The target was RnfG from Roseburia intestinalis, annotated as an NADH:ubiquinone oxidoreductase subunit; the sequence used may represent one domain.

Target sequence: MIINFLIIIQEYDVNFIYAKVEVDVSGGKIIDVRILEHRQERGKAAEAVANEIVDEQRIDVDTVSGATNSSIVIKKAVEVALKGNA

The site comprised the target's largely hydrophobic N-terminal strand and the adjoining sheet. The starting design, a 93-residue minibinder, paired its strand 3 with that strand and laid helix 2 across the sheet.

Starting sequence: NPPPPLRINITIVIIIRPDGSVEVDVDSRQLDEDVRREIAELVRRAAEEDPEPDRIRRRVARVMYEVVYERYARGRGGGPLIIEVVLNIIILN

Predicted starting complex, target first:
Amino acid sequence: MIINFLIIIQEYDVNFIYAKVEVDVSGGKIIDVRILEHRQERGKAAEAVANEIVDEQRIDVDTVSGATNSSIVIKKAVEVALKGNA
Amino acid sequence: NPPPPLRINITIVIIIRPDGSVEVDVDSRQLDEDVRREIAELVRRAAEEDPEPDRIRRRVARVMYEVVYERYARGRGGGPLIIEVVLNIIILN
Repeated sequence: MIINFLIIIQEYDVNFIYAKVEVDVSGGKIIDVRILEHRQERGKAAEAVANEIVDEQRIDVDTVSGATNSSIVIKKAVEVALKGNA
Repeated sequence: NPPPPLRINITIVIIIRPDGSVEVDVDSRQLDEDVRREIAELVRRAAEEDPEPDRIRRRVARVMYEVVYERYARGRGGGPLIIEVVLNIIILN
């Protein structure tokens, strides 16, 4: 049995927001999005975006009010995993 | 003018044999040999402790953050760090 994963860890520092995220991909699907470090706050709102991306299998989910920059970091990390990993 | 992202690409192959023994190969052009050996040992122990693929994946991700980031990105002042891991887990019968 062979199981393949793609794991991307990306640091994002834009507009005075710093975050480090992990995106895991298997079988062409996003199987996990994790927030490893977030300097301003560790937001359940940002985790909601991560969960929505996994549930919906799409990046263009809505940002969460009060967590727009964290949402952008998560969405960007997933975009890199799907489009820039070639 | 802005510094380019630092991108570290890593391929890890894990072979889990029927007797429970584990072999790990870590290949990367950006990593030093001592770092590759450390990753291989940590990943081997993790797979021996719990051979479940999703558990191994999570341990691998933690190793990347704790070992690779600390060695190559901390204090460099360069652009953003990207670590990309292709992880293959082969379970033999």

All structures and binding effects reported here were predicted computationally, and none was measured. Each mutant was built from and compared with the reference, the best design up to that point.

## Mutant 1

With V60->I, Y65->P and E84->I, predicted binding suffered severely. In helix 2, V60 had contacted target I7 and Y65 target K20, while E84 in strand 3 had rested against target L6. The mutant could not be placed reliably. Proline plausibly disrupted the helix, although the edits were not separated.

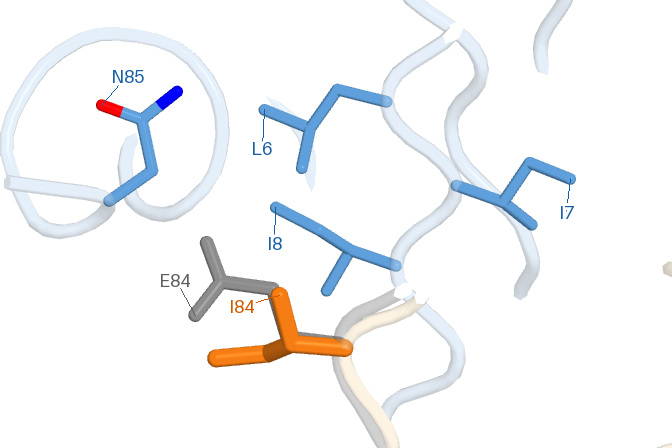
E84->I overlaid on the reference pose near target L6, I7, I8 and N85, with the old side chain gray, the new one orange and target residues blue. Only one of the repeated predictions is pictured each time, with dashes for its possible hydrogen bonds; only those that persist from model to model count as bonds in the text.

## Mutant 2

Where L81->F was made, modelled affinity was preserved. This strand 3 position kept its backbone hydrogen bond to target E11, an interaction that needs no particular side chain. Binder Y69 gained packing against E11 without evident benefit.

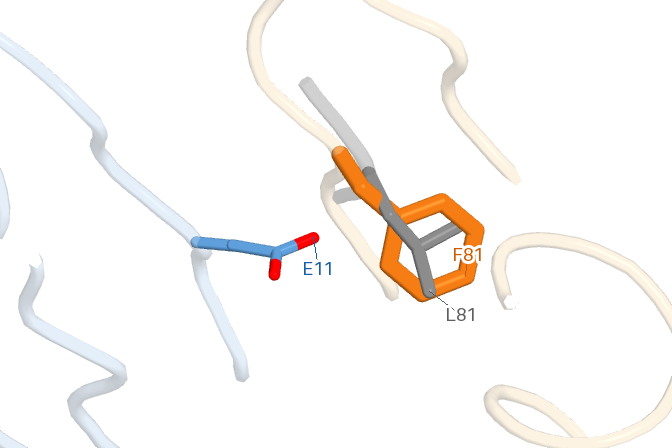
L81->F beside target E11.

## Mutant 3

Y65->F and I83->F were evaluated together, and the prediction was unfavorable. Y65 had lain against target K20, and I83 in strand 3 had paired with the backbone of target I9. No dependable pose emerged, so the lost hydroxyl and the added bulk both remained possible causes.

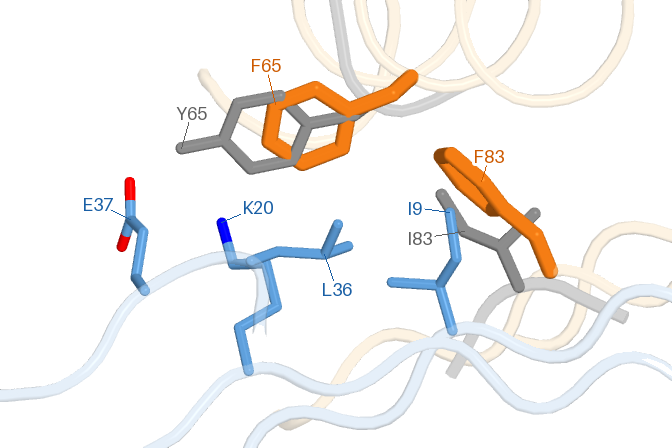
Y65->F and I83->F with target I9, K20, L36 and E37.

## Mutant 4

Introducing P53->A, V86->Q and I89->V improved predicted binding. In helix 2, A53 retained proline's contacts with target I3 and F5. In strand 3, Q86 remained peripheral, and V89 still paired with target I3 and touched F5. These unchanged contacts did not explain the gain. The mutant became the reference.

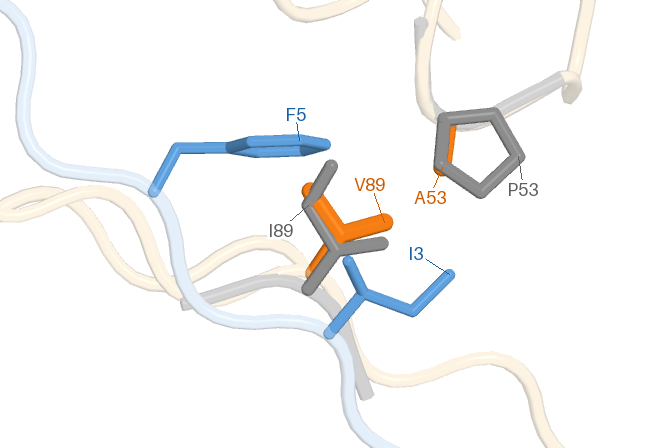
P53->A and I89->V near target I3 and F5.

## Mutant 5

For Y65->K against the reference, the computed advantage lay heavily with the reference. The tyrosine had contacted target K20 and L36 and hydrogen-bonded to target E37; with lysine, no reliable complex was found. A flexible cation probably replaced the ring's packing poorly and may have been repelled by K20.

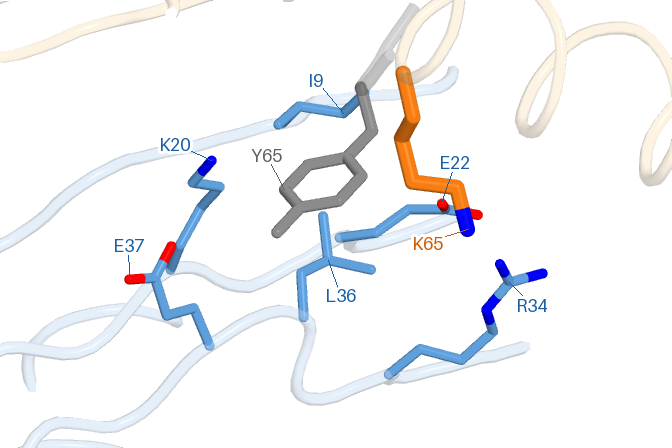
Y65->K among target I9, K20, E22, R34, L36 and E37.

## Mutant 6

As for I90->L, predicted binding was unaffected. Both isomers contacted target I2 from late in strand 3, suggesting that either aliphatic shape sufficed. The edit was not retained.

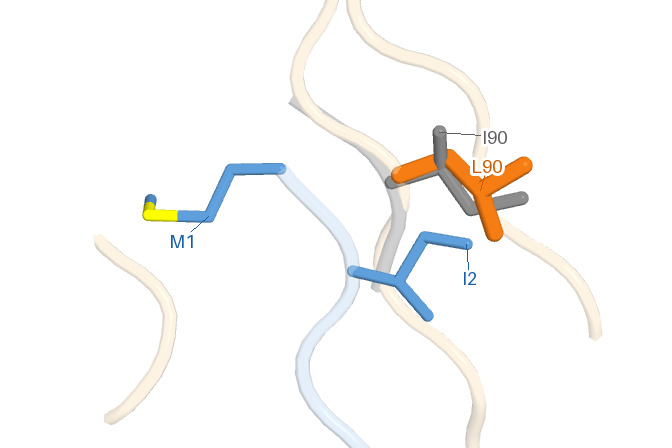
I90->L near target M1 and I2.

## Mutant 7

Where L81->M, I83->F and L87->F were combined, modelled affinity held level. Strand 3 slid two residues along the target: position 81 moved its backbone pairing from E11 to I9, 83 from I9 to I7, and 87 from F5 to I3. Both phenylalanines found hydrophobic partners, but binder A53 left target I3 and F5, so gains and losses may have cancelled. The reference was kept.

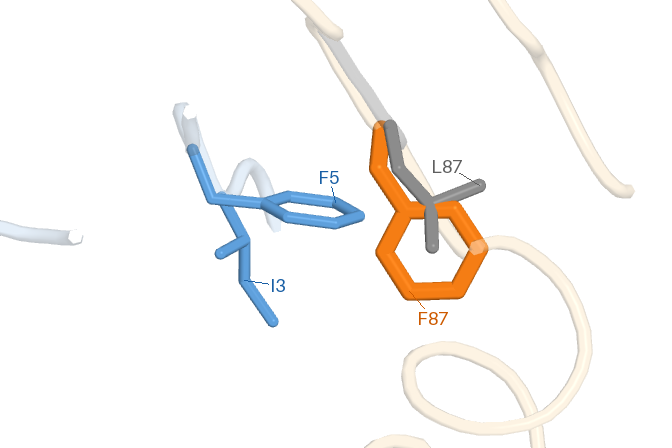
L87->F near target I3 and F5, with the old binder overlaid on the new pose.

## Mutant 8

Q86->N was evaluated, and the prediction was neutral. Both amides only grazed target F5 and L6 from strand 3, so the shorter side chain had little contact to lose. Q86 was kept.

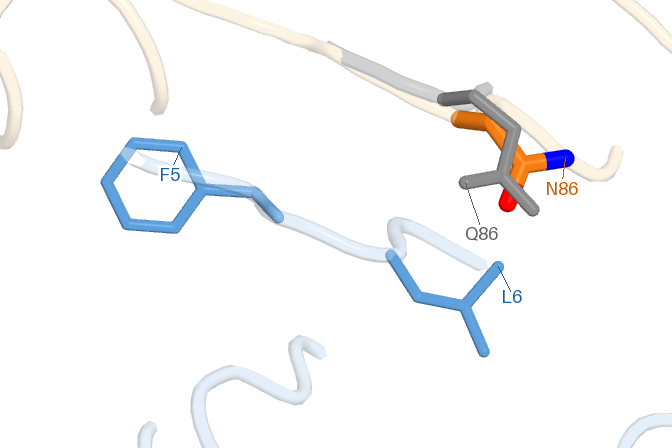
Q86->N beside target F5 and L6.

## Mutant 9

Introducing I91->E produced a gain in predicted binding. At the end of strand 3, isoleucine had paired with and packed against target M1, whereas glutamate made no lasting contact. The binder shifted: A53 left target I3 and F5, while helix 2 residues R57, V60 and A61 gained contacts with target I3, F5 and I7, respectively.

Removing a hydrophobic anchor may have favored the new alignment, in which binder L81 paired with target I9 and binder L87 with target I3. This mutant became the reference.

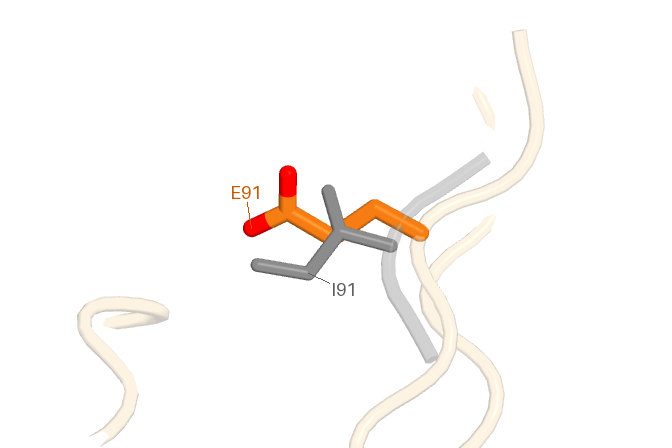
I91->E, with the old binder overlaid on the new pose and no target residue near enough to draw.

## Mutant 10

For A61->K, R62->K and N88->W against the reference, the prediction strongly favored the reference. In helix 2, A61 had touched target I7 and R62 had sat near the like-charged target R34; N88 in strand 3 had contacted target I2. The mutant's placement was uncertain. Lysine at 61 or tryptophan at 88 may have crowded the interface.

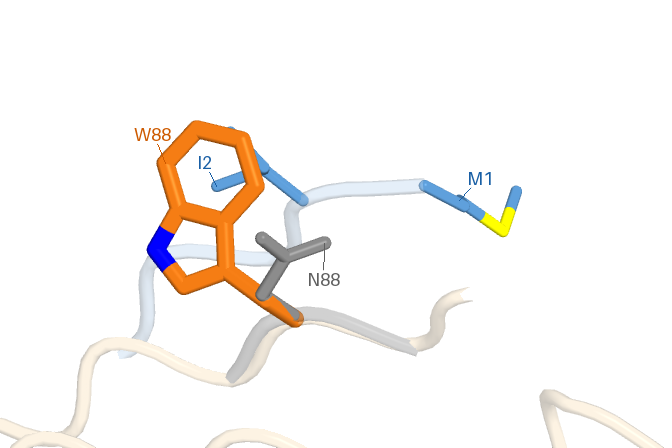
N88->W overlaid on the reference pose near target M1 and I2.

## Mutant 11

With P80->S and L81->Q, predicted binding improved. At the start of strand 3, proline had simply rested against target Q10, whereas serine hydrogen-bonded to target Q10 and N85. Q81 kept its backbone pairing with target I9 but lost leucine's packing, and binder Y69 lost a hydrogen bond to target E11. The new polar contacts may have outweighed these losses. Both edits were carried forward.

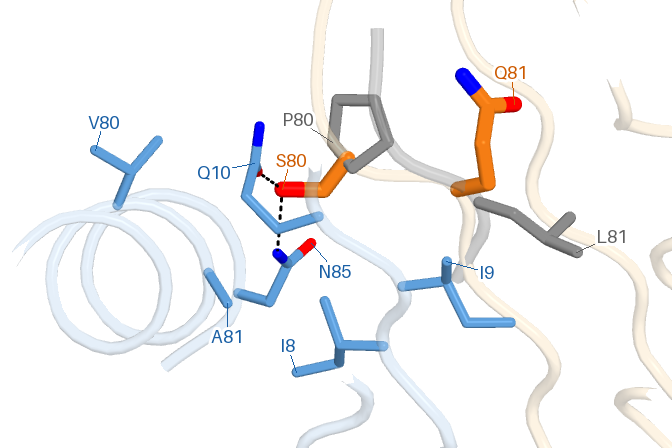
P80->S and L81->Q with target I8, I9, Q10, V80, A81 and N85.

## Mutant 12

Where L87->I was made, modelled affinity fell steeply. Leucine had paired with target I3 and contacted F5. Isoleucine instead paired with F5, as in the earlier alignment, and touched both F5 and I7; binder S80 lost its hydrogen bond to target Q10. Branching nearer the backbone may have unsettled the strand register.

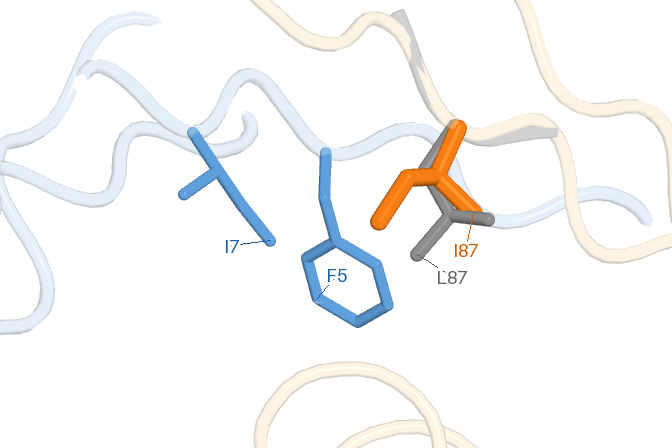
L87->I near target F5 and I7, with the old binder overlaid on the new pose.

## Mutant 13

M64->Q and L87->M were evaluated together, and the prediction was strongly unfavorable. M64 in helix 2 had covered target I7, and L87 had contacted target F5. No credible pose remained. A polar amide over I7 or a more flexible chain over F5 could have weakened this hydrophobic patch.

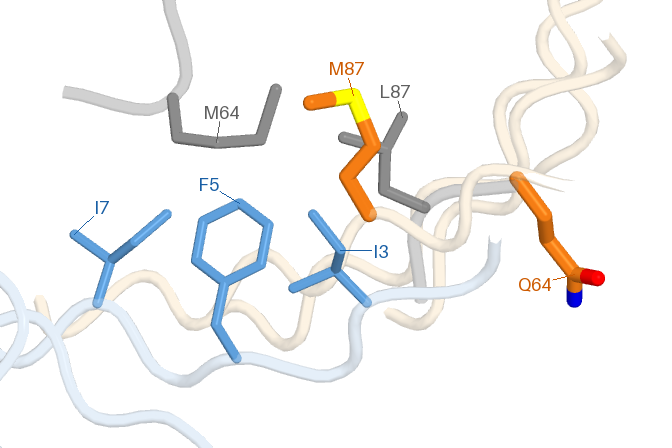
M64->Q and L87->M overlaid on the reference pose near target I3, F5 and I7.

## Mutant 14

Introducing R74->E and V89->L caused a large decline in predicted binding. Loop residue R74 had lain near the like-charged target K20, yet glutamate formed no stable contact. L89 lost valine's backbone bond to target M1, and binder Y69 lost its hydrogen bond to K20. Fraying at the strand end may have contributed, but neither edit was isolated.

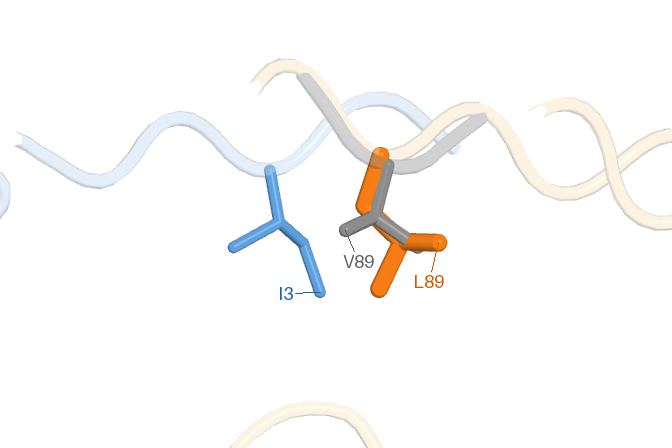
V89->L near target I3, with the old binder overlaid on the new pose.

## Mutant 15

For G79->R against the reference, the computed advantage went to the mutant. Glycine, in the loop preceding strand 3, had only brushed target I9 and Q10. Arginine made hydrogen bonds involving the backbone with target Q10 and E11, lay against E11 and formed a salt bridge with target D13. It appeared to extend the pairing while complementing an acidic patch, and the edit was carried forward.

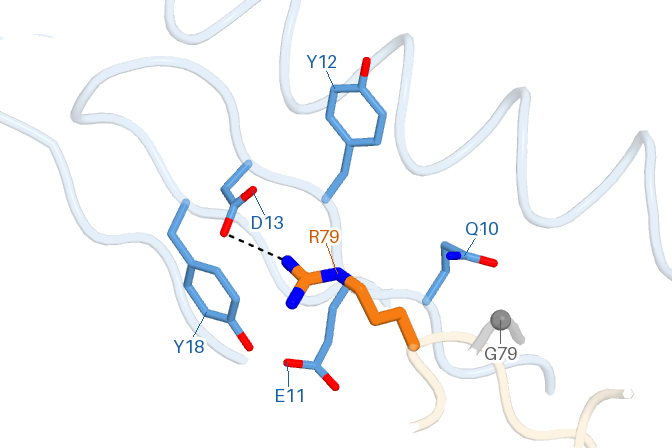
G79->R with target Q10, E11, Y12, D13 and Y18.

## Mutant 16

With R7->Y, predicted binding suffered. From strand 1, arginine had made marginal contact with target L6 and N85, and tyrosine only with L6. Such slight contacts did not account for the decline.

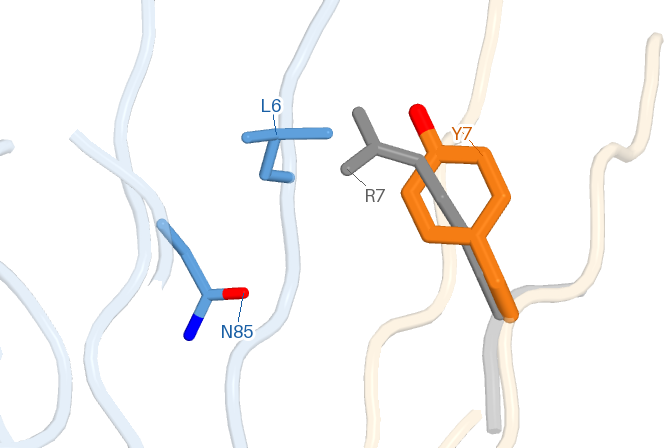
R7->Y near target L6 and N85.

## Mutant 17

Where R57->N and I83->G were made, modelled affinity dropped sharply. R57 had stretched from helix 2 across target I3, F5 and I31, and I83 had paired with target I7. The mutant could not be positioned with confidence. Asparagine probably lacked arginine's reach, and glycine may have destabilized the strand.

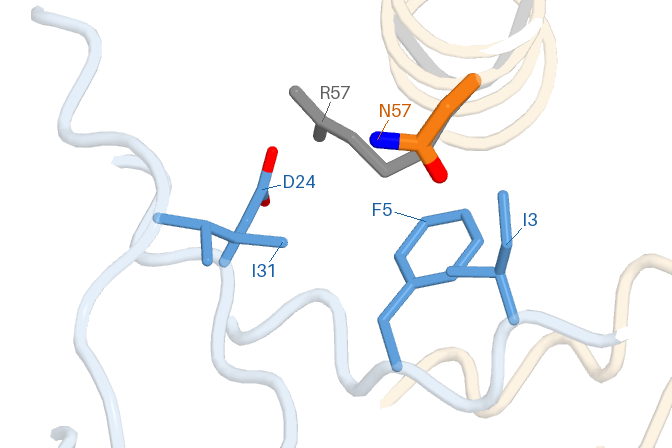
R57->N overlaid on the reference pose near target I3, F5, D24 and I31.

## Mutant 18

A61->M, Y69->D and Q81->T were evaluated together, and the prediction was markedly unfavorable. In helix 2, M61 reached beyond target I7 to F5 and D24, while D69 exchanged tyrosine's packing against target I9 and hydrogen bond to K20 for a K20 salt bridge. T81 kept its strand pairing. Binder V60 and M64 lost contact with target F5 and I7, respectively, suggesting that the helix sat less closely on the sheet.

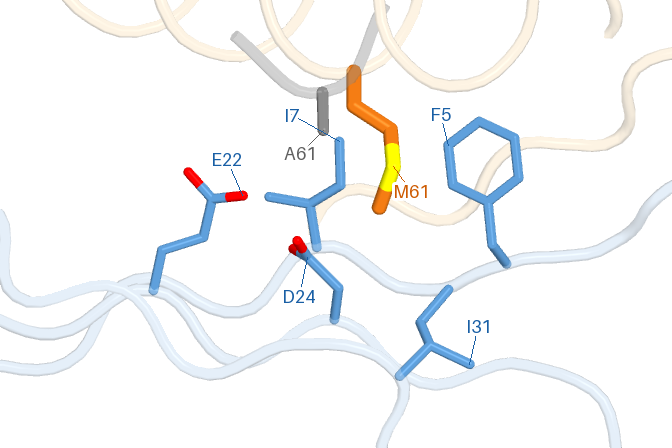
A61->M among target F5, I7, E22, D24 and I31.

## Final design and interface requirements

Mutant 15 was the best design overall, with a confidently modelled interface and predicted binding far better than at the start. It carried P53->A, G79->R, P80->S, L81->Q, V86->Q, I89->V and I91->E.

Final sequence: NPPPPLRINITIVIIIRPDGSVEVDVDSRQLDEDVRREIAELVRRAAEEDPEADRIRRRVARVMYEVVYERYARGRGGRSQIIEVQLNVIELN

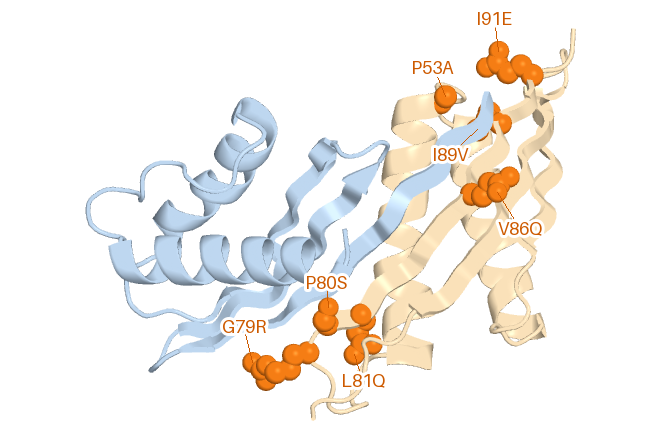
The final complex, with the target pale blue, the binder pale orange and side chains differing from the start as orange spheres.

The predictions favored a continuous strand pairing, with binder positions 81, 83, 85, 87 and 89 bonded to target I9, I7, F5, I3 and M1. Leucine was preferred to isoleucine at 87, and glutamate to isoleucine at 91. At the strand's other end, the favored designs placed arginine at 79 beside target E11 and D13, and a small hydrogen-bonding residue at 80 beside target Q10 and N85.

Across the hydrophobic sheet, the best design used a long side chain at binder position 57, a small one at 61, nonpolar ones at 60 and 64, and tyrosines at 65 and 69. The single edits the predictions argued against were Y65->K, L87->I and R7->Y. On weaker evidence from combined edits, they also disfavored proline in helix 2, glycine in strand 3, larger residues at 61, and polar replacements at 64 or 69.